# Editing a nanobody against a Bacillaceae acylphosphatase

Target acylphosphatase: MVKTKLFVHGHVQGVGFRYYAQTKAIHRNIKGFAKNMDNGSVEIVAEGETRQLEAFIDDMKKGSPLAKVKDIEQTECSEEETFSAFDIRY

Starting nanobody: QVQLQESGGGLVQPGGSLRLSCAASGSLSRLLGMGWYRQPPGKQREWVATIYSNGVTDYADSVKGRFAISRDNAKNTVYLQMNDLKPEDTAVYYCNAAERSGISWGQGTQVTVSS

Predicted structure:
Amino acid sequence: MVKTKLFVHGHVQGVGFRYYAQTKAIHRNIKGFAKNMDNGSVEIVAEGETRQLEAFIDDMKKGSPLAKVKDIEQTECSEEETFSAFDIRY
Amino acid sequence: QVQLQESGGGLVQPGGSLRLSCAASGSLSRLLGMGWYRQPPGKQREWVATIYSNGVTDYADSVKGRFAISRDNAKNTVYLQMNDLKPEDTAVYYCNAAERSGISWGQGTQVTVSS
């Protein structure tokens, strides 16, 4: 199990991106959350098997049909929280 | 708050077909998308198909070519046409809907595929 943090930049709020992220997380067995940030980006904390996490990140690069993903920052995740699902946070 | 009601589940033989419906009602703001998920016995819930507000569809690989998601905008209802059903398709099927204020889930409908 690997945990990472992403900040997804672009036209990614109000376009169903967090729903898309949850859909792909369920598909890839990824736990964590997606949250809209005040600067217009989407923060994603993702935990899963290495191969599935790599696939999930690729899904985030593609984005939902209405989103335009410009860039994804990936950083080490310092979250101590354990996750049983992939949630949308507000 | 959006309320969702699934229907159309049942018992069917392998190779058969079923059509599931998910009717949305309540405080409908602009829907962003609706989707189908399933939970097989003793397993975690898995994604099946999604239809976005612009009409774009997406499917899990395990159901591509056999299942089709569609939407009737006049009825605020999405459908899941399930063809060539297999025993591994046995599950409780859930609908969800995403709108600006959050995601709502239905209560589920049982689909059983057995010889």

The site centred on a target helix carrying Y19, T23, K24, I26 and H27, flanked by target loops around G16 and P65 and a strand bearing I88. All three of the nanobody's CDR loops converged on target Y19, while its framework residues Y37 and W47 lay further along the helix.

All structures and binding effects described here were computed, and none was measured in an experiment. Each mutant was built from the running best, initially the starting nanobody, and compared with it. Numbering is sequential along each chain, and residues belong to the binder unless marked as the target's.

## Contacts along the target helix

The edit D58P replaced a CDR2 aspartate that formed a salt bridge with target K24. Following this edit, the complex was predicted to be far less stable. The mutant could not be placed reliably on the target. Proline removed the charge and may also have distorted the backbone.

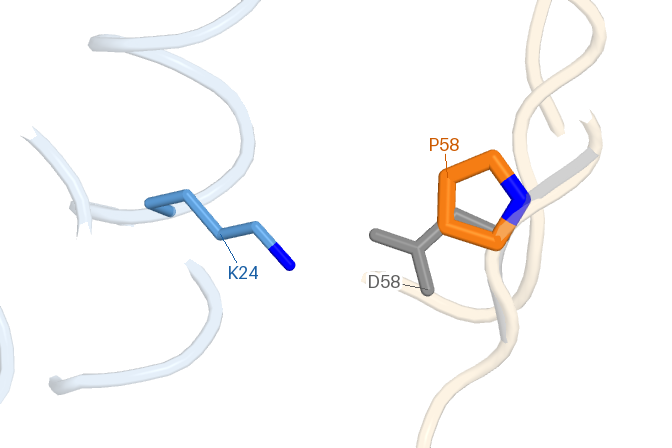
D58P overlaid on the earlier pose near target K24, with the old side chain gray, the new one orange and target residues blue. Throughout, dashed lines are the polar contacts of just the one model drawn; a bond that most other predictions lack is treated as absent in the text.

In CDR1, M34Y changed a methionine that only grazed target Y19. Predicted affinity decreased relative to the running best. No dependable binding geometry emerged, but this position usually points into the nanobody's core, where tyrosine may have fitted poorly.

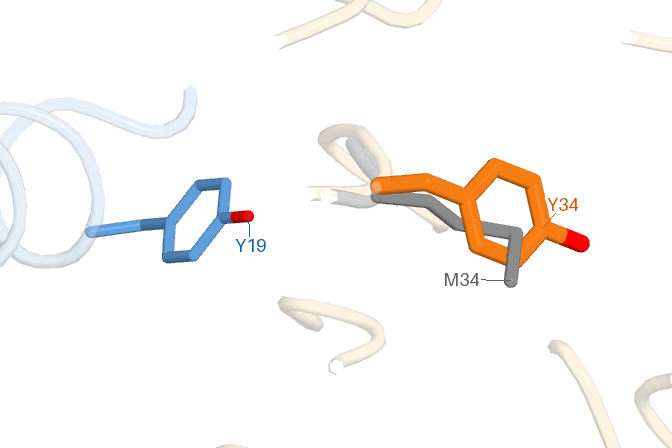
M34Y overlaid on the earlier pose beside target Y19.

The next mutant combined N54Y, at a CDR2 residue resting on target L66, with I103Y, at a CDR3 residue lying against target Y19 and I88. The pair left the nanobody a much weaker predicted binder. Its placement was uncertain, and either new ring could have caused crowding.

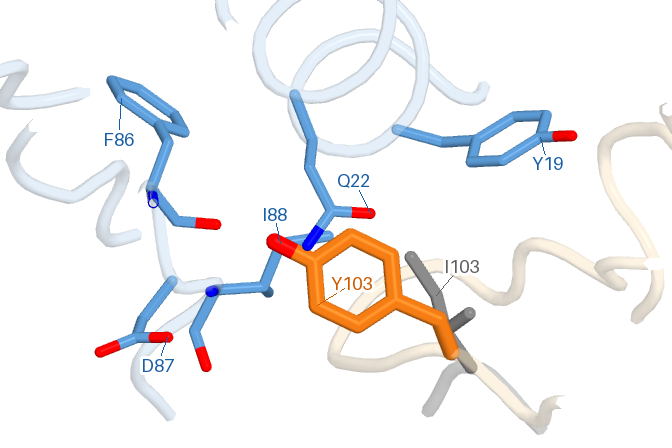
I103Y overlaid on the earlier pose among target Y19, Q22 and I88.

D58Y put an aromatic ring in place of the aspartate paired with target K24. In this binder, the edit sharply reduced modelled binding. The new contacts could not be established, though tyrosine, like proline, offered the lysine no negative charge.

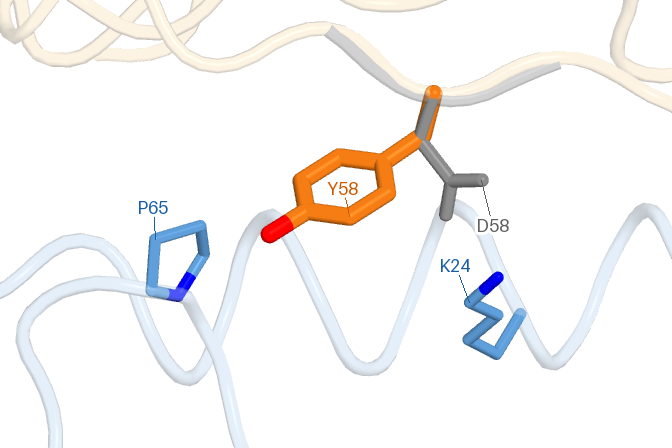
D58Y overlaid on the earlier pose near target K24 and P65.

## CDR1, CDR2 and the target's loops

L32F changed a CDR1 leucine lying against target G16, and the accompanying R100E changed a CDR3 arginine that brushed target R18 and Y90. Against the target, this form was predicted to perform far better than the running best, and both edits were carried forward.

F32 spread across target G14, V15 and G16, while E100 only skimmed target G14 and Y90, and T50 eased away from target Y19. Glycines leave backbone exposed, which plausibly suited a flat ring, and the charge reversal may have relieved repulsion from target R18. Neither edit was tested alone, so the credit could not be divided.

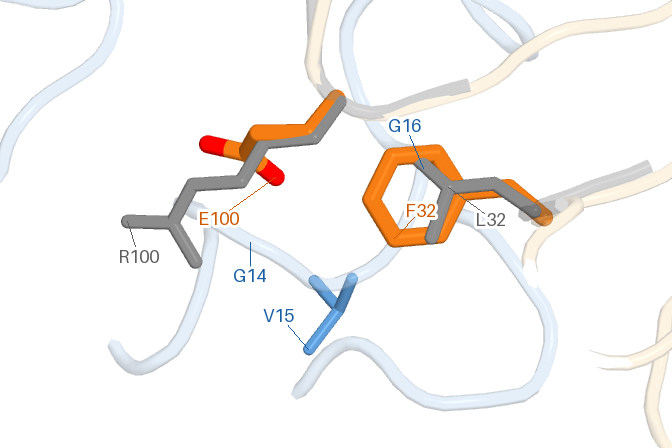
L32F and R100E, with target G14, V15 and G16.

G35N added a side chain to a CDR1 glycine whose backbone hydrogen-bonded to target Y19. After the edit, the modelled complex was much less stable. Its geometry was unreliable, but there was probably too little room for asparagine beside the target's ring.

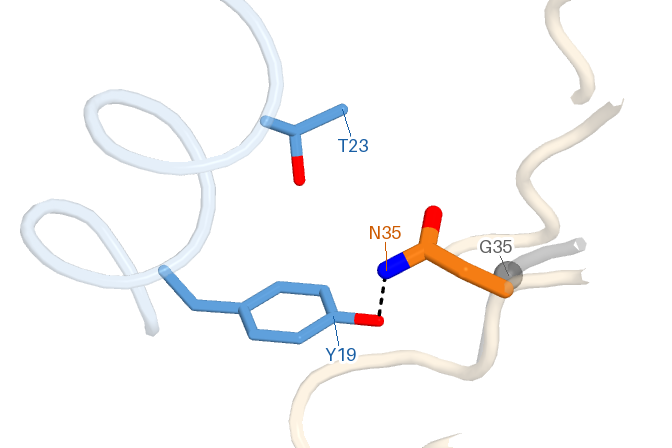
G35N beside target Y19 and T23.

F32I and Y52E together replaced the ring covering target G14 to G16 and the CDR2 ring resting on target P65. With the running best as reference, computed affinity fell steeply. No trustworthy arrangement was found, and the loss of either aromatic surface could have been responsible.

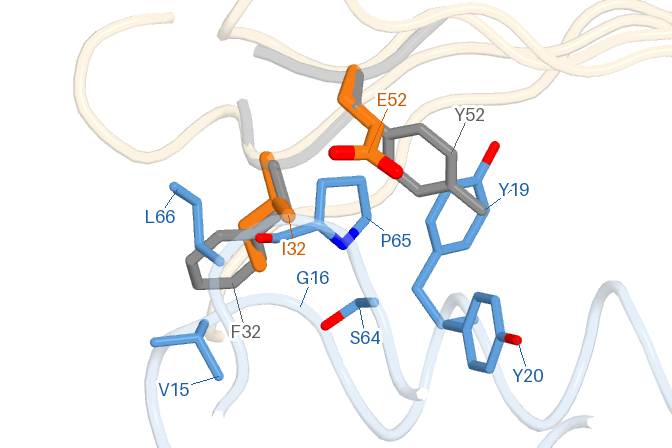
F32I and Y52E overlaid on the earlier pose near target V15, G16, Y20 and P65.

Y52K changed only the tyrosine on target P65. It left the nanobody a far weaker binder in the prediction. Lysine's contacts remained unresolved. Aromatic rings stack well on proline, and a flexible, charged chain was probably a poor substitute.

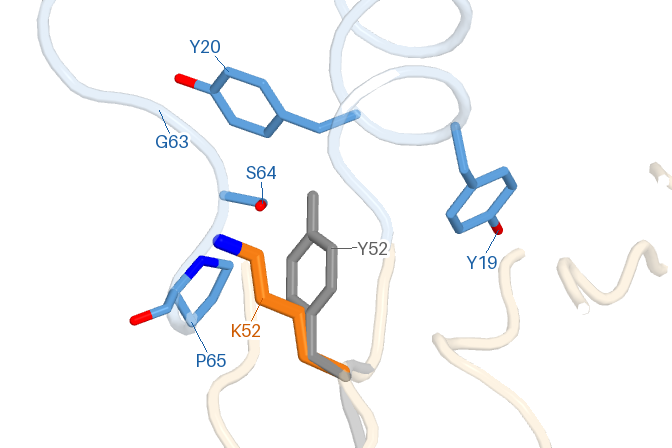
Y52K overlaid on the earlier pose near target Y19, Y20 and P65.

G33D, at a CDR1 glycine in marginal contact with target Y19, came with D58A, at the salt bridge to target K24. In this binder, the pair greatly reduced predicted binding. The mutant had no well-defined position on the target. Crowding at 33, the missing charge at 58, or both may have mattered.

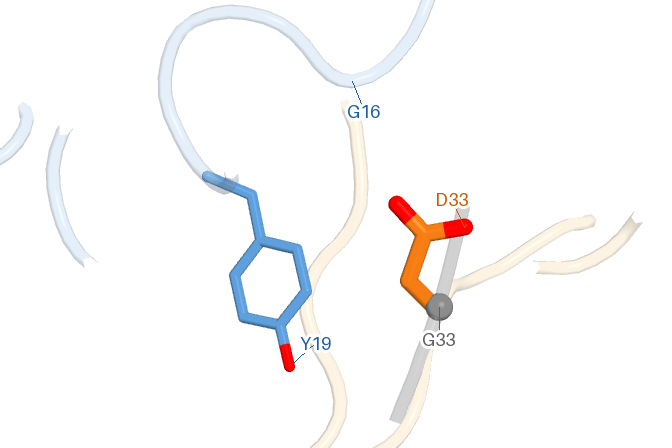
G33D overlaid on the earlier pose beside target G16 and Y19.

D58S exchanged the partner of target K24 for a small polar residue. This form was computed to perform far worse against the target than the running best. Serine scarcely reached the lysine. Since proline, tyrosine and serine differ so much in shape, the lost salt bridge was the likeliest common cause.

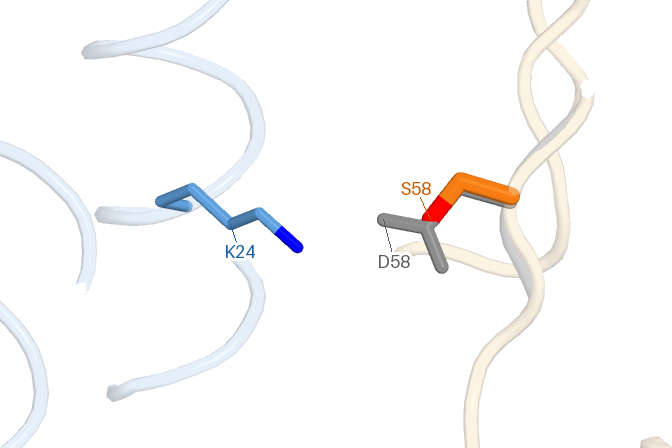
D58S facing target K24.

## CDR1 and CDR3 around target Y19

I103T made a polar residue of the isoleucine lying against target Y19 and I88. Following the edit, the complex was predicted to be less stable. T103 hydrogen-bonded to target Q22, and E100 gained a salt bridge with target R18, but these apparently did not repay the lost hydrophobic contact.

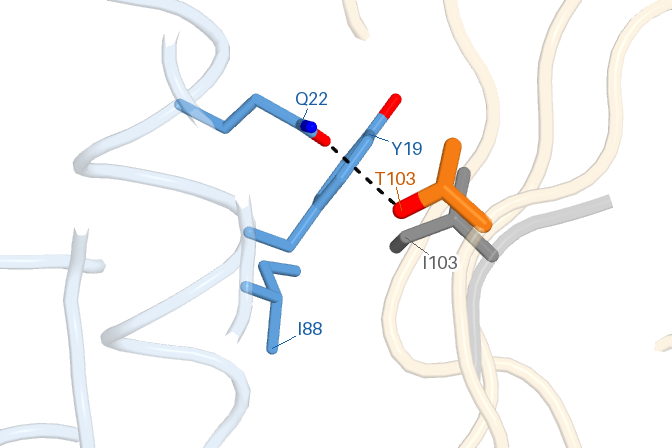
I103T among target Y19, Q22 and I88.

G33A added a methyl group to a glycine at the fringe of target Y19. Modelled affinity decreased compared with the running best. A33 pressed against that tyrosine, which gained a hydrogen bond to Y37 and lost the one to the G35 backbone. Even a methyl seemed enough to nudge the ring from its preferred seat.

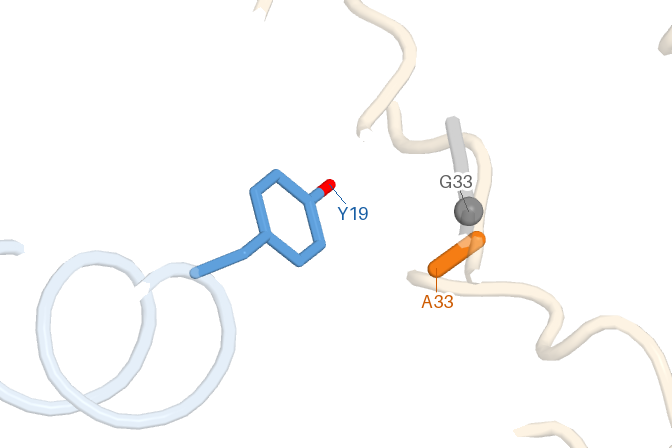
G33A beside target Y19.

F32W enlarged the ring spanning target G14, V15 and G16. The edit left a much weaker predicted binder. Of those contacts, tryptophan kept only target G16, suggesting that it was too large to lie flat along the loop.

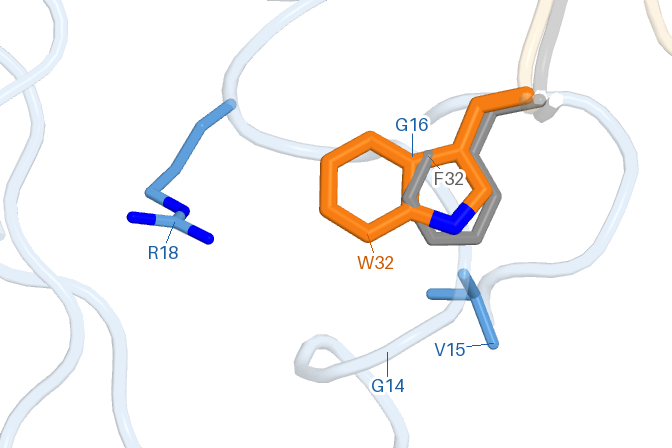
F32W near target G14, V15, G16 and R18.

A98G removed a CDR3 methyl group that sat against target Y19. In this binder, the edit boosted computed binding, and it joined the running best. G98 hardly met the tyrosine, while I103 gained contact with target Q22. The extra room or flexibility may have let CDR3 settle more closely onto the helix.

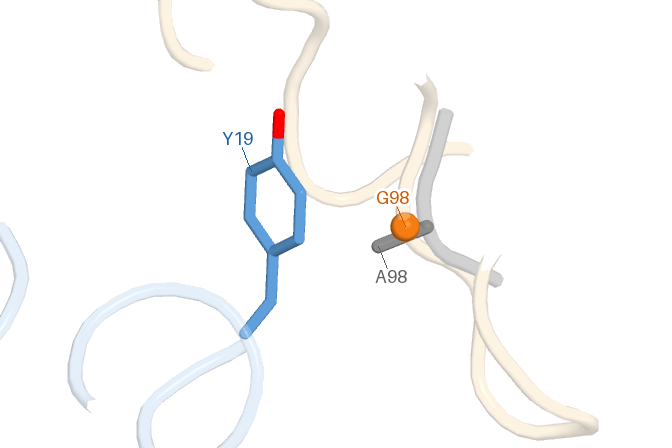
A98G beside target Y19.

I103V shortened the isoleucine that now touched target Y19, Q22 and I88. Against the target, this form was predicted to perform better than the running best, and it too was kept. V103 stayed close only to target Y19, and Y52 lost its packing against that tyrosine. These contacts did not explain the gain, although valine's advantage over the outcome with similarly shaped threonine suggested a preference for a nonpolar group.

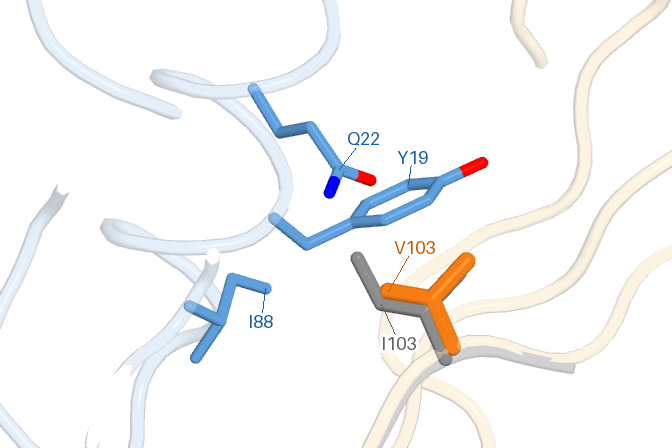
I103V among target Y19, Q22 and I88.

N96I replaced a CDR3 asparagine that both hydrogen-bonded to target Y19 and lay against it. With this edit, the computed complex was far less stable. No reliable pose resulted. Isoleucine's side chain cannot form a hydrogen bond, and its branching may also have crowded the ring.

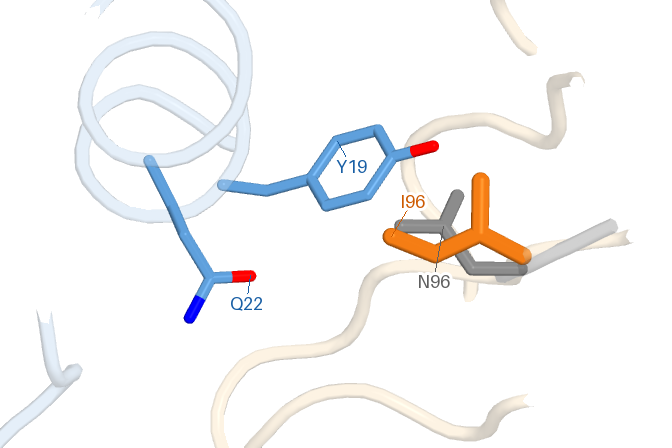
N96I overlaid on the earlier pose near target Y19 and Q22.

T50P changed a CDR2 threonine lightly touching target Y19 and T23, while G98Q changed the glycine just within reach of target Y19. Expected affinity dropped far below that of the running best. The interface could not be defined. Proline may have disrupted its strand, or glutamine may have overfilled the space by the tyrosine.

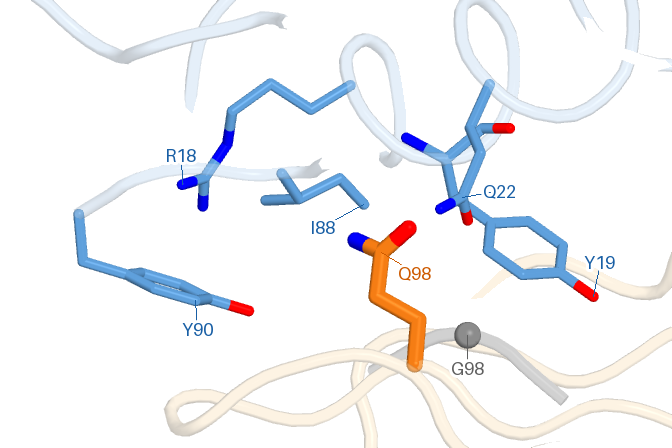
G98Q among target R18, Y19, Q22, I88 and Y90.

G98T altered that same glycine near target Y19 on its own. It left the nanobody a far weaker binder by prediction. Its contacts were uncertain, but the preference for glycine over both alanine and threonine pointed to limited space.

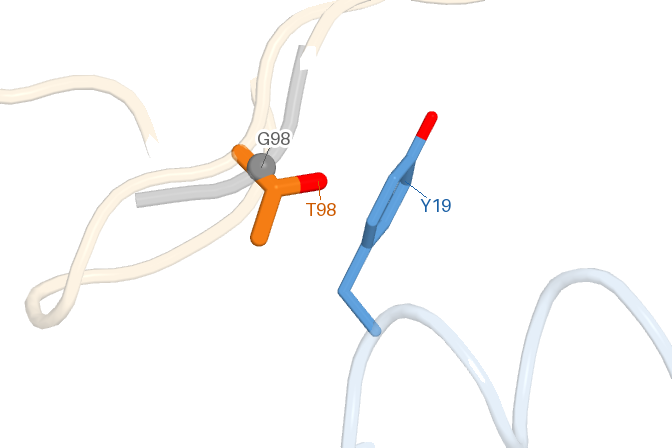
G98T beside target Y19.

G35I, at the backbone hydrogen bond to target Y19, was paired with V56I, at a CDR2 contact with target P65. In this binder, the edits strongly reduced modelled binding.

I56 still met target P65, and I35 lay against target Y19 and T23. Target Y19 now hydrogen-bonded to the backbone at 96 and 98 instead of 35, and framework W105 lost contact with target I26. This rearrangement suggested that bulk at 35 displaced the tyrosine, though neither edit was isolated.

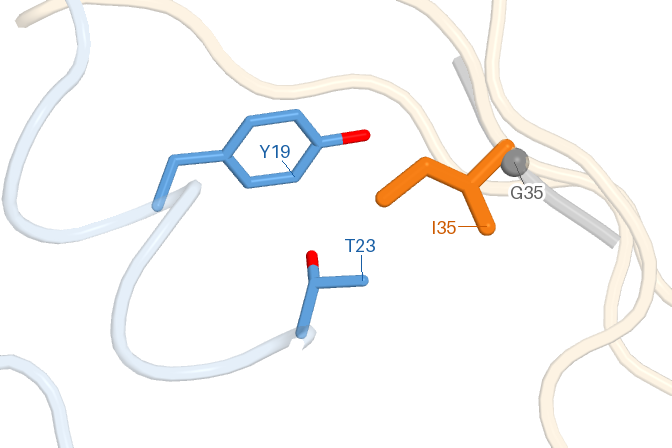
G35I beside target Y19 and T23.

## The interface as a whole

The overall best design carried L32F, A98G, R100E and I103V. It was predicted to bind far better than the starting nanobody, with a confidently modelled interface.

Its sequence: QVQLQESGGGLVQPGGSLRLSCAASGSLSRLFGMGWYRQPPGKQREWVATIYSNGVTDYADSVKGRFAISRDNAKNTVYLQMNDLKPEDTAVYYCNAGEESGVSWGQGTQVTVSS

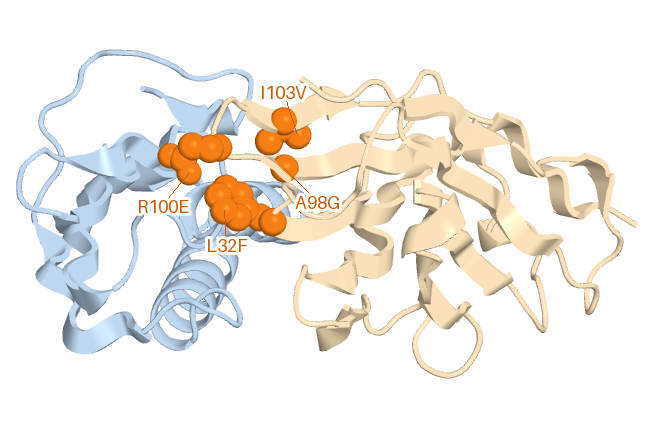
The whole final complex, with the target pale blue, the binder pale orange and side chains that differ from the start as orange spheres.

The predictions favored a binder that left room for target Y19. That meant glycine at 33, 35 and 98, hydrogen bonds from the G35 backbone and N96, and a compact nonpolar valine at 103.

Around this centre, they favored aspartate at 58 for target K24, tyrosine at 52 against target Y20 and P65, and phenylalanine at 32 across target G14 to G16. Glutamate at 100 paired with target R18 in the final model, although its separate contribution was unknown. Framework residues Y37, W47 and W105 covered target T23, I26 and H27 but were never varied.

The predictions argued against adding bulk around target Y19, removing the charge at 58, putting lysine at 52 or tyrosine at 34, and enlarging the ring at 32. New contacts were a poor guide on their own, since several mutants gained hydrogen bonds and still lost predicted affinity.